User: How does this nanobody sit on its target, a DUF7882 domain-containing protein from Rathayibacter?

Target: MIFGAWRRRIVFDDRTLTHLRVALRTRMERGASFRLTWSTAGDGGYRSQAILVHPGSVLEYRFDGHHADLLNRAWLRELLGPTLSRDMVLTAEPV

Starting nanobody: EVQLLESGGGLVQPGGSLRLSCAASGRTGNLLFEAWFRQAPGKERELVSEIIGNIGIYYADSVKGRFTISRDNSKNTLYLQMNSLKPEDTAVYYCNAQGVQNGDYNDYWGQGTLVTVSS

Predicted complex (target, then binder):
């Protein structure tokens, strides 16, 4: 994923990126502003990272392969949340 | 509360076309998941097609290239255009929507509309 005017590169696997694309575009099209938060595993713990997303944010989605998998509705419900302005926290895909 | 009403079912010959409609009424502004399901006699209900967040679109492999899901936001109506119909498409078709109410996602189902594909 490429974010912002400085074209920050943020790496997600294709399945995660498929779900993020739907969830991010849905919130943006409905006029929401929110933080997307995710963790990267480090050698001694977790590093939390966040970006501010708003309807005018520039996002490019780049996939490494095919992504024609069935969408996980439970995962999308978690990403979309009960309100569209709440922080979007990326967690592991629920079963 | 959201209410869903399907229409457009009927009897059609193989190779024919039908367009199903699902009119939504009530507090529809919170709907985020909208889908068509079908249930053939003696079978479990299966997902046919879905719109998620106005941009995520899914089709079951058995209908891909023949069916088209769409939405008219001004009429709060979900459509399923069904082309090149086969006897295997015979089922009761259900409209489904999911939206937020009281901090949780609620499912809404229509009563169904029968589609029969037969000579």
């Amino acid at each position: 994923m490429i974010f912002g005017a400085w074209r920050r590169r943020i790496v997600f696997d294709d399945r995660t990126l498929t779900h993020l694309r739907v969830a991010l575009r849905t919130r943006m099209e409905r006029g929401a502003s929110f933080r997307l938060t995710w963790s990267t595993a480090g050698d001694g713990g977790y590093r939390s990272q966040a970006i501010l997303v708003h309807p005018g944010s520039v996002l490019e989605y780049r996939f490494d392969g095919h992504h024609a998998d069935l969408l996980n509705r439970a995962w999308l419900r978690e990403l979309l949340g009960p309100t569209l302005s709440r922080d979007m926290v990326l967690t592991a895909e629920p079963v | 509360e959201v209410q869903l009403l399907e229409s457009g079912g009927g009897l059609v010959q193989p190779g024919g076309s039908l367009r199903l409609s699902c009119a939504a009424s009530g507090r529809t502004g919170n709907l985020l998941f909208e889908a068509w399901f079908r249930q053939a006699p003696g079978k479990e209900r299966e997902l046919v097609s879905e719109i998620i967040g106005n941009i995520g679109i899914y089709y079951a492999d058995s209908v891909k290239g023949r069916f088209t899901i769409s939405r008219d936001n001004s009429k709060n109506t979900l459509y399923l255009q069904m082309n090149s119909l086969k006897p295997e498409d015979t089922a009761v078709y259900y409209c489904n929507a999911q939206g937020v109410q009281n901090g949780d996602y609620n499912d809404y189902w229509g009563q169904g509309t029968l589609v029969t594909v037969s000579s």

Model: Every structure and outcome here comes from prediction, not from a laboratory measurement. Numbering runs sequentially along each chain, without an antibody scheme.

In CDR1, the binder's F33 lies against target helix residues R73, L76, R77 and L80, while L31 and L32 meet target R30. In CDR2, I52 touches target V22, L71 and L76, I55 touches target V22 and R25, Y58 rests on target L70, and E50 forms a salt bridge with target R73. In CDR3, Q98 hydrogen-bonds to target R77, V100 lies near target P82, and Y105 meets target R77 and G81. This design is the template until a step improves on it.

User: What does Q101→Y do in CDR3?

Model: Predicted affinity decreases. The binder's Q101 has no stable contact with the target, and with tyrosine the complex cannot be placed reliably, so contacts do not explain the loss.

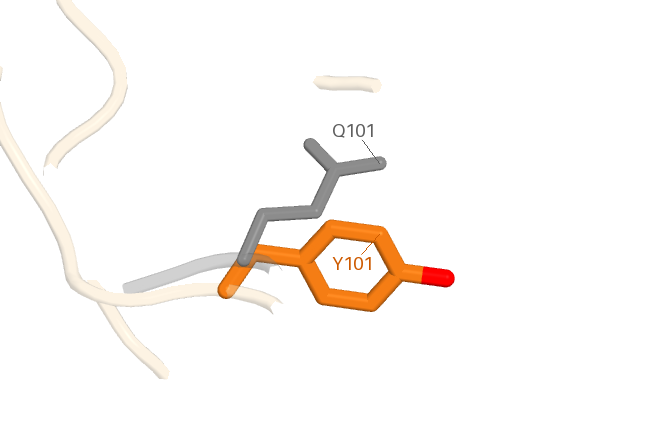
Q101→Y laid onto the template's pose, with no target residue near enough to draw; close-ups show old side chains in gray, new ones in orange and target residues in blue. Only one of the repeated predictions is pictured each time, with dashes for its possible hydrogen bonds; the discussion ignores those that don't recur across predictions.

User: What about F33→I in CDR1 with Y58→F in CDR2?

Model: The pair decreases predicted affinity. In the template, F33 spans the target helix from R73 to L80 and Y58 covers target L70, but the variant's placement is too uncertain to give new contacts. Isoleucine may cover the helix less well than a flat ring, though this step cannot separate the mutations.

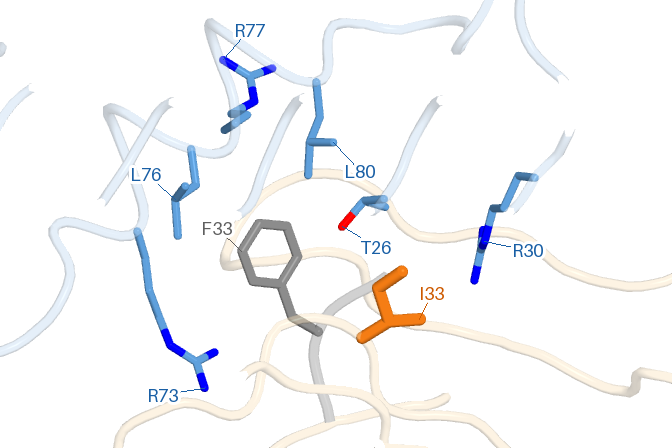
F33→I with target T26, R30, R73, L76, R77 and L80.

User: And G56→Y in CDR2?

Model: Predicted affinity increases, and this becomes the template. Glycine only grazes target V22 and L71. Tyrosine packs against target T18 and L71 and hydrogen-bonds to the backbone of target A68 and D69. A greasy ring with a polar tip plausibly suits this spot, where nonpolar side chains adjoin exposed loop backbone. Binder framework residue L47 also reaches target L70, while F33 loses its packing on target L80 and Y105 on target G81.

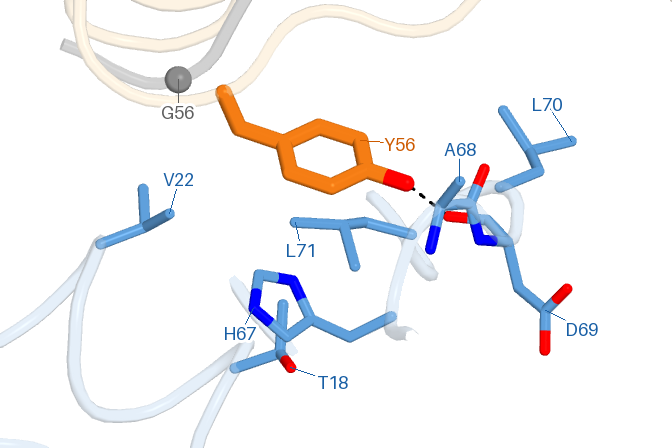
G56→Y with target T18, V22 and the H67 to L71 loop.

User: What happens with I55→F in CDR2 and V100→L in CDR3?

Model: There is a large increase in predicted affinity, and both are carried forward. F55 meets target V22 and R25, as isoleucine does, but offers a broader face. L100 extends over target P82, T83 and L84, where valine only brushes P82. Both may bury more nonpolar surface, but neither can be credited alone. The binder's G29 also gains a backbone hydrogen bond to target R30, and Y56 adds packing on target V22 while losing its bond to target A68.

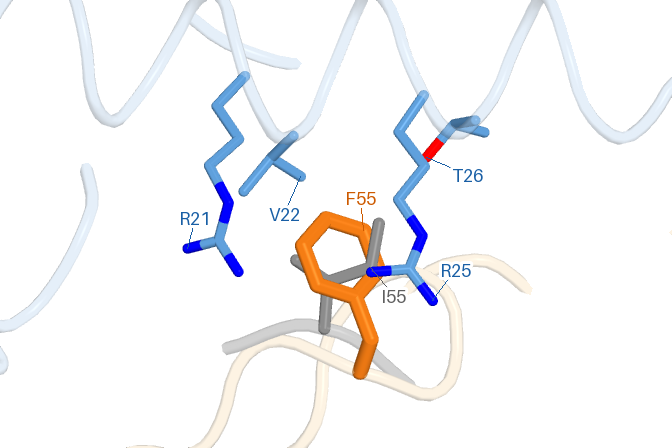
I55→F with target R21, V22, R25 and T26.

User: How about Y58→D with Y105→S in CDR3?

Model: Predicted affinity decreases sharply. D58 still touches target L70 but no longer target D69, whose negative charge could repel it. S105 gives up tyrosine's packing on target R77 and its hydrogen bond to the target G81 backbone. The binder's Y56 also loses its bond to target D69, and L100 slips off target P82. Either mutation could be responsible.

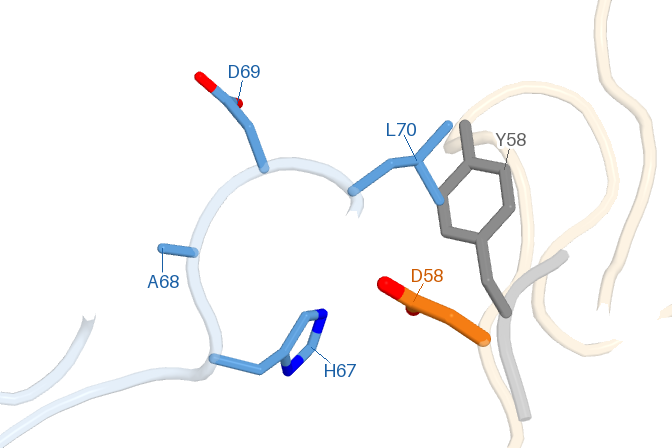
Y58→D with target H67, A68, D69 and L70.

User: What does L32→M do in CDR1?

Model: Predicted affinity is essentially unchanged, so the template stays. Leucine skims target T26, R30, L80 and L84, and flexible methionine settles more closely against T26, R30 and L84. The binder's F33 regains target L80 too, but the extra contact brings no clear benefit.

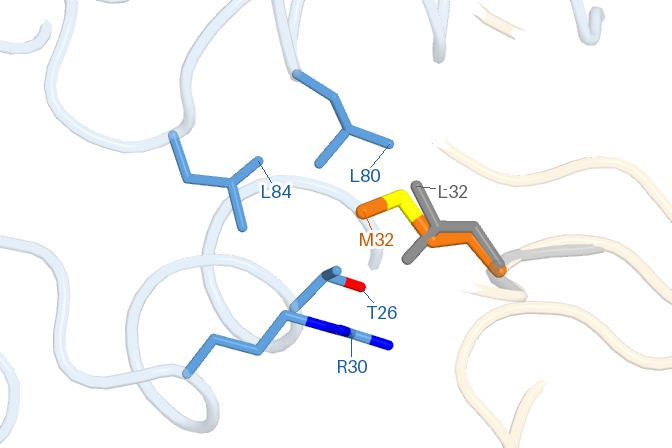
L32→M with target T26, R30, L80 and L84.

User: And Y58→F on its own?

Model: It leaves predicted affinity about level, and is not kept. Either ring lies against target D69 and L70, so the hydroxyl seems dispensable. That casts suspicion on F33→I in the earlier pair, although the template has since changed.

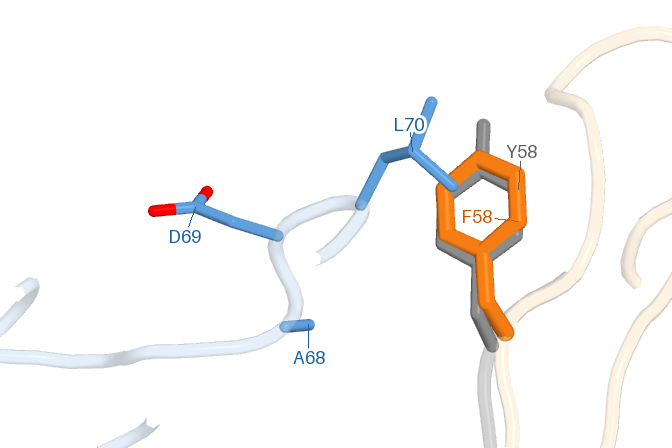
Y58→F with target A68, D69 and L70.

User: What about Y58→A?

Model: This increases predicted affinity and gives a new template. Alanine still contacts target D69 and L70. The binder's E50 trades its salt bridge with target R73 for packing on target L70 and a hydrogen bond to the target L71 backbone. Binder framework residue K64 gains a salt bridge with target D69, while G29 loses its bond to target R30. Removing the ring may let this target loop nestle closer to the nanobody.

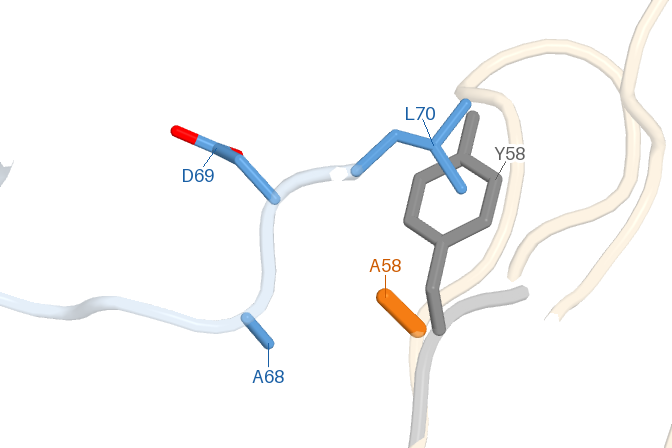
Y58→A with target A68, D69 and L70.

User: What comes of Y56→N with Y105→M?

Model: Predicted affinity shows a large decrease. N56 hydrogen-bonds to target R21 and touches target V22, but lacks tyrosine's packing on target T18, A68 and L71 and its bond to the D69 backbone. M105 keeps target R77 but has no hydroxyl to bond with target G81. The binder's F33 also loses target R77, and L100 loses target P82. Both tyrosines may matter, but their shares cannot be told apart here.

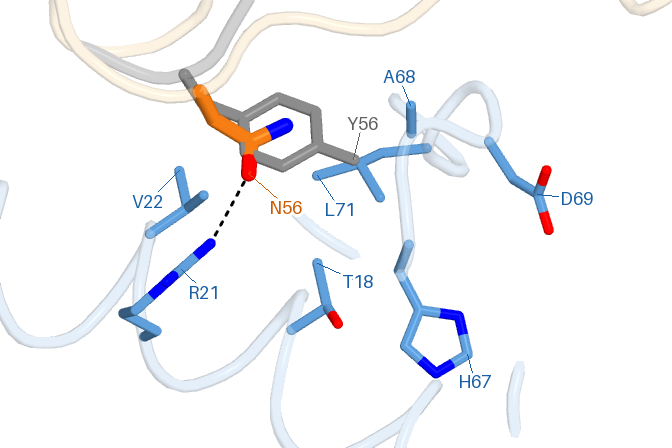
Y56→N with target T18, R21, V22, H67, A68, D69 and L71.

User: And L100→S?

Model: A decrease in predicted affinity follows, and leucine stays. It covers target P82 and L84, whereas serine hardly reaches P82, and the binder's F55 also loses target R21. A short polar side chain probably leaves this nonpolar patch uncovered.

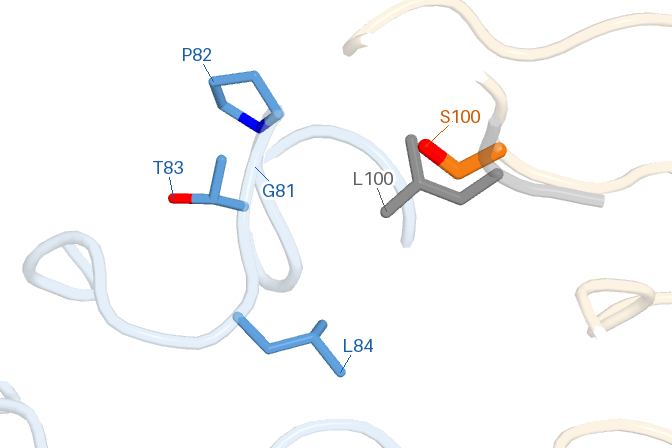
L100→S with target G81, P82, T83 and L84.

User: What about F33→Y with Y59→W in CDR2?

Model: Together they decrease predicted affinity steeply. F33 packs against target R73, L76 and R77, but Y33 keeps only R73. Binder position 59 just grazes target A68 and L70 with either ring. The binder's K64 loses its salt bridge to target D69, and Y105 its packing on target G81. The added hydroxyl at 33 may fit poorly against the helix, though tryptophan could also contribute.

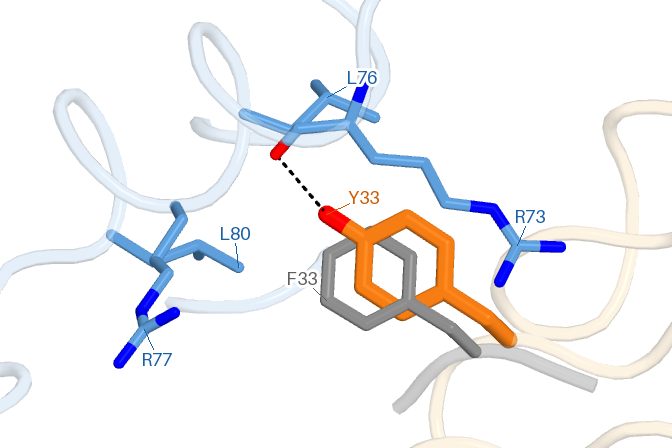
F33→Y with target R73, L76, R77 and L80.

User: How does Y59→T fare?

Model: Predicted affinity hardly moves, and the template stands. Threonine, like tyrosine, is only in glancing contact with target A68 and L70. The salt bridge from binder K64 to target D69 disappears without evident cost, suggesting that it contributes little.

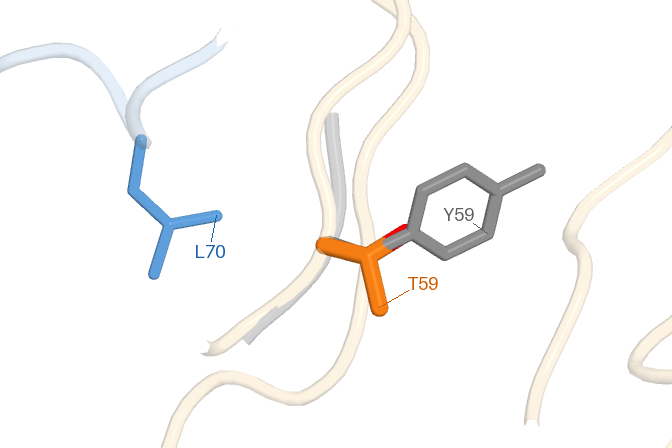
Y59→T with target L70.

User: And L31→N in CDR1?

Model: There is no real change in predicted affinity, so it is not adopted. Leucine only brushes target R30 and asparagine makes no lasting contact, so there seems little to lose here.

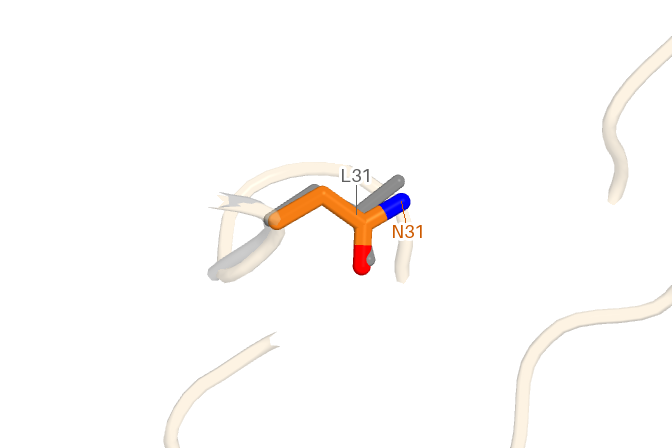
L31→N, with no target residue near enough to draw.

User: What does F55→V do?

Model: It decreases predicted affinity. Phenylalanine spreads over target R21, V22 and R25, while valine reaches only R25. Arginine's long stem and flat tip make good partners for a ring, which may explain the preference. New packing of binder F33 on target L80 and Y56 on target D69 does not compensate, and F55 stays.

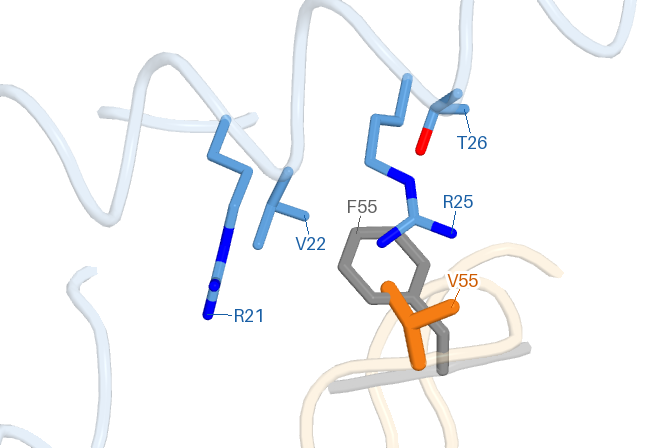
F55→V with target R21, V22, R25 and T26.

User: What about Y56→S?

Model: Predicted affinity decreases, so tyrosine remains. Serine only skims target R21, V22 and L71, losing the ring's packing and the hydrogen bond to the target D69 backbone. The binder's E50 recovers its salt bridge with target R73, but that is not enough. A hydroxyl apparently needs the ring's reach and bulk to be useful here.

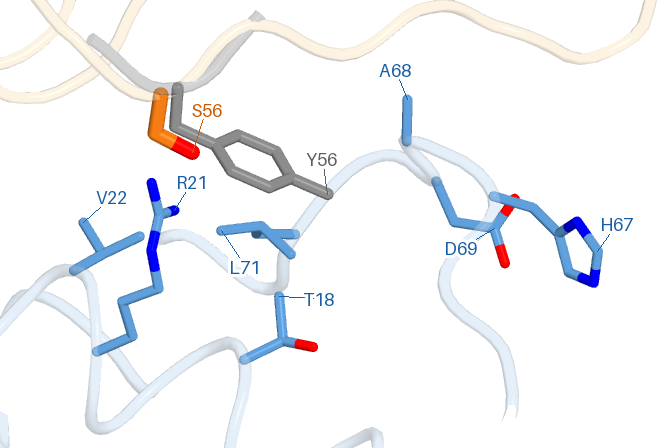
Y56→S with target T18, R21, V22, H67, A68, D69 and L71.

User: And F33→V?

Model: The decrease in predicted affinity is large. Valine scarcely meets target R73 and L76 and misses R77, all of which phenylalanine covers. The damage spreads: binder F55 loses target R21, and Q98 and Y105 lose their hydrogen bonds to target R77 and G81. New backbone bonds from CDR1 to target R30 do not make up for it. F33, which stays, appears to seat the helix for the other binder loops.

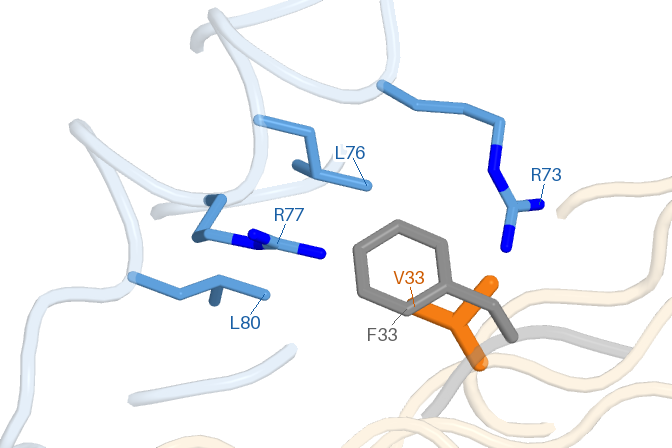
F33→V with target R73, L76, R77 and L80.

User: What happens with G29→S in CDR1?

Model: Predicted affinity stays much the same, and the template is retained. Glycine and serine both make only marginal contact with target R30.

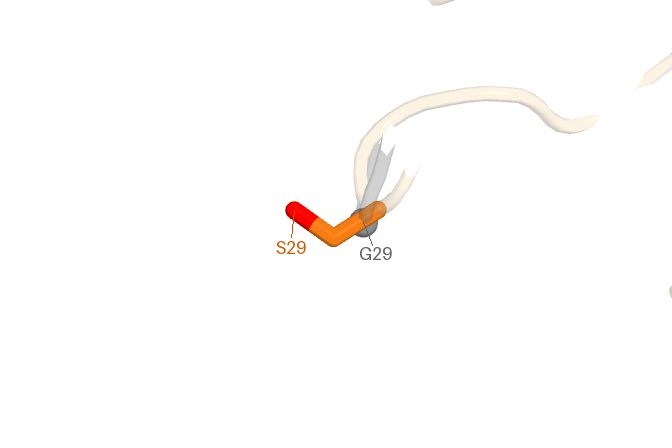
G29→S, with no target residue near enough to draw.

User: Which design is best overall?

Model: The one carrying I55→F, G56→Y, Y58→A and V100→L. Its predicted affinity is far above the starting design's, and its interface is modelled with confidence.

Final nanobody: EVQLLESGGGLVQPGGSLRLSCAASGRTGNLLFEAWFRQAPGKERELVSEIIGNFYIAYADSVKGRFTISRDNSKNTLYLQMNSLKPEDTAVYYCNAQGLQNGDYNDYWGQGTLVTVSS

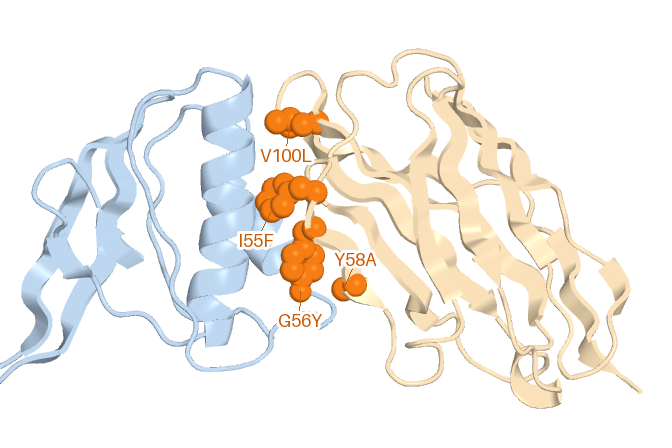
The whole final complex, with the target in pale blue, the binder in pale orange and side chains that differ from the start as orange spheres.

User: What does this target want from a binder?

Model: The predictions favor well-fitted rings and nonpolar side chains. Binder position 33 prefers phenylalanine against target R73, L76 and R77. In CDR2, they favor phenylalanine at 55 across target R21, V22 and R25, and tyrosine at 56, covering target V22 and L71 while bonding to the D69 backbone. Alanine at 58 does better than a ring beside target D69 and L70. In CDR3, leucine at 100 suits target P82 and L84. Y105, against target R77 and G81, looks worth keeping, although it is only ever replaced alongside another mutation. The binder's E50, I52, N96 and Q98 also contact the target but are untested.

The predictions argue against shrinking binder positions 33, 55, 56 or 100, and against tyrosine at 101. Tyrosine at 33 and aspartate at 58 are suspect, on evidence from paired mutations only. The single changes at 29, 31, 32 and 59 make little difference, so the predictions favor preserving the close fit at 33, 55, 56 and 100 over adding contacts near target R30.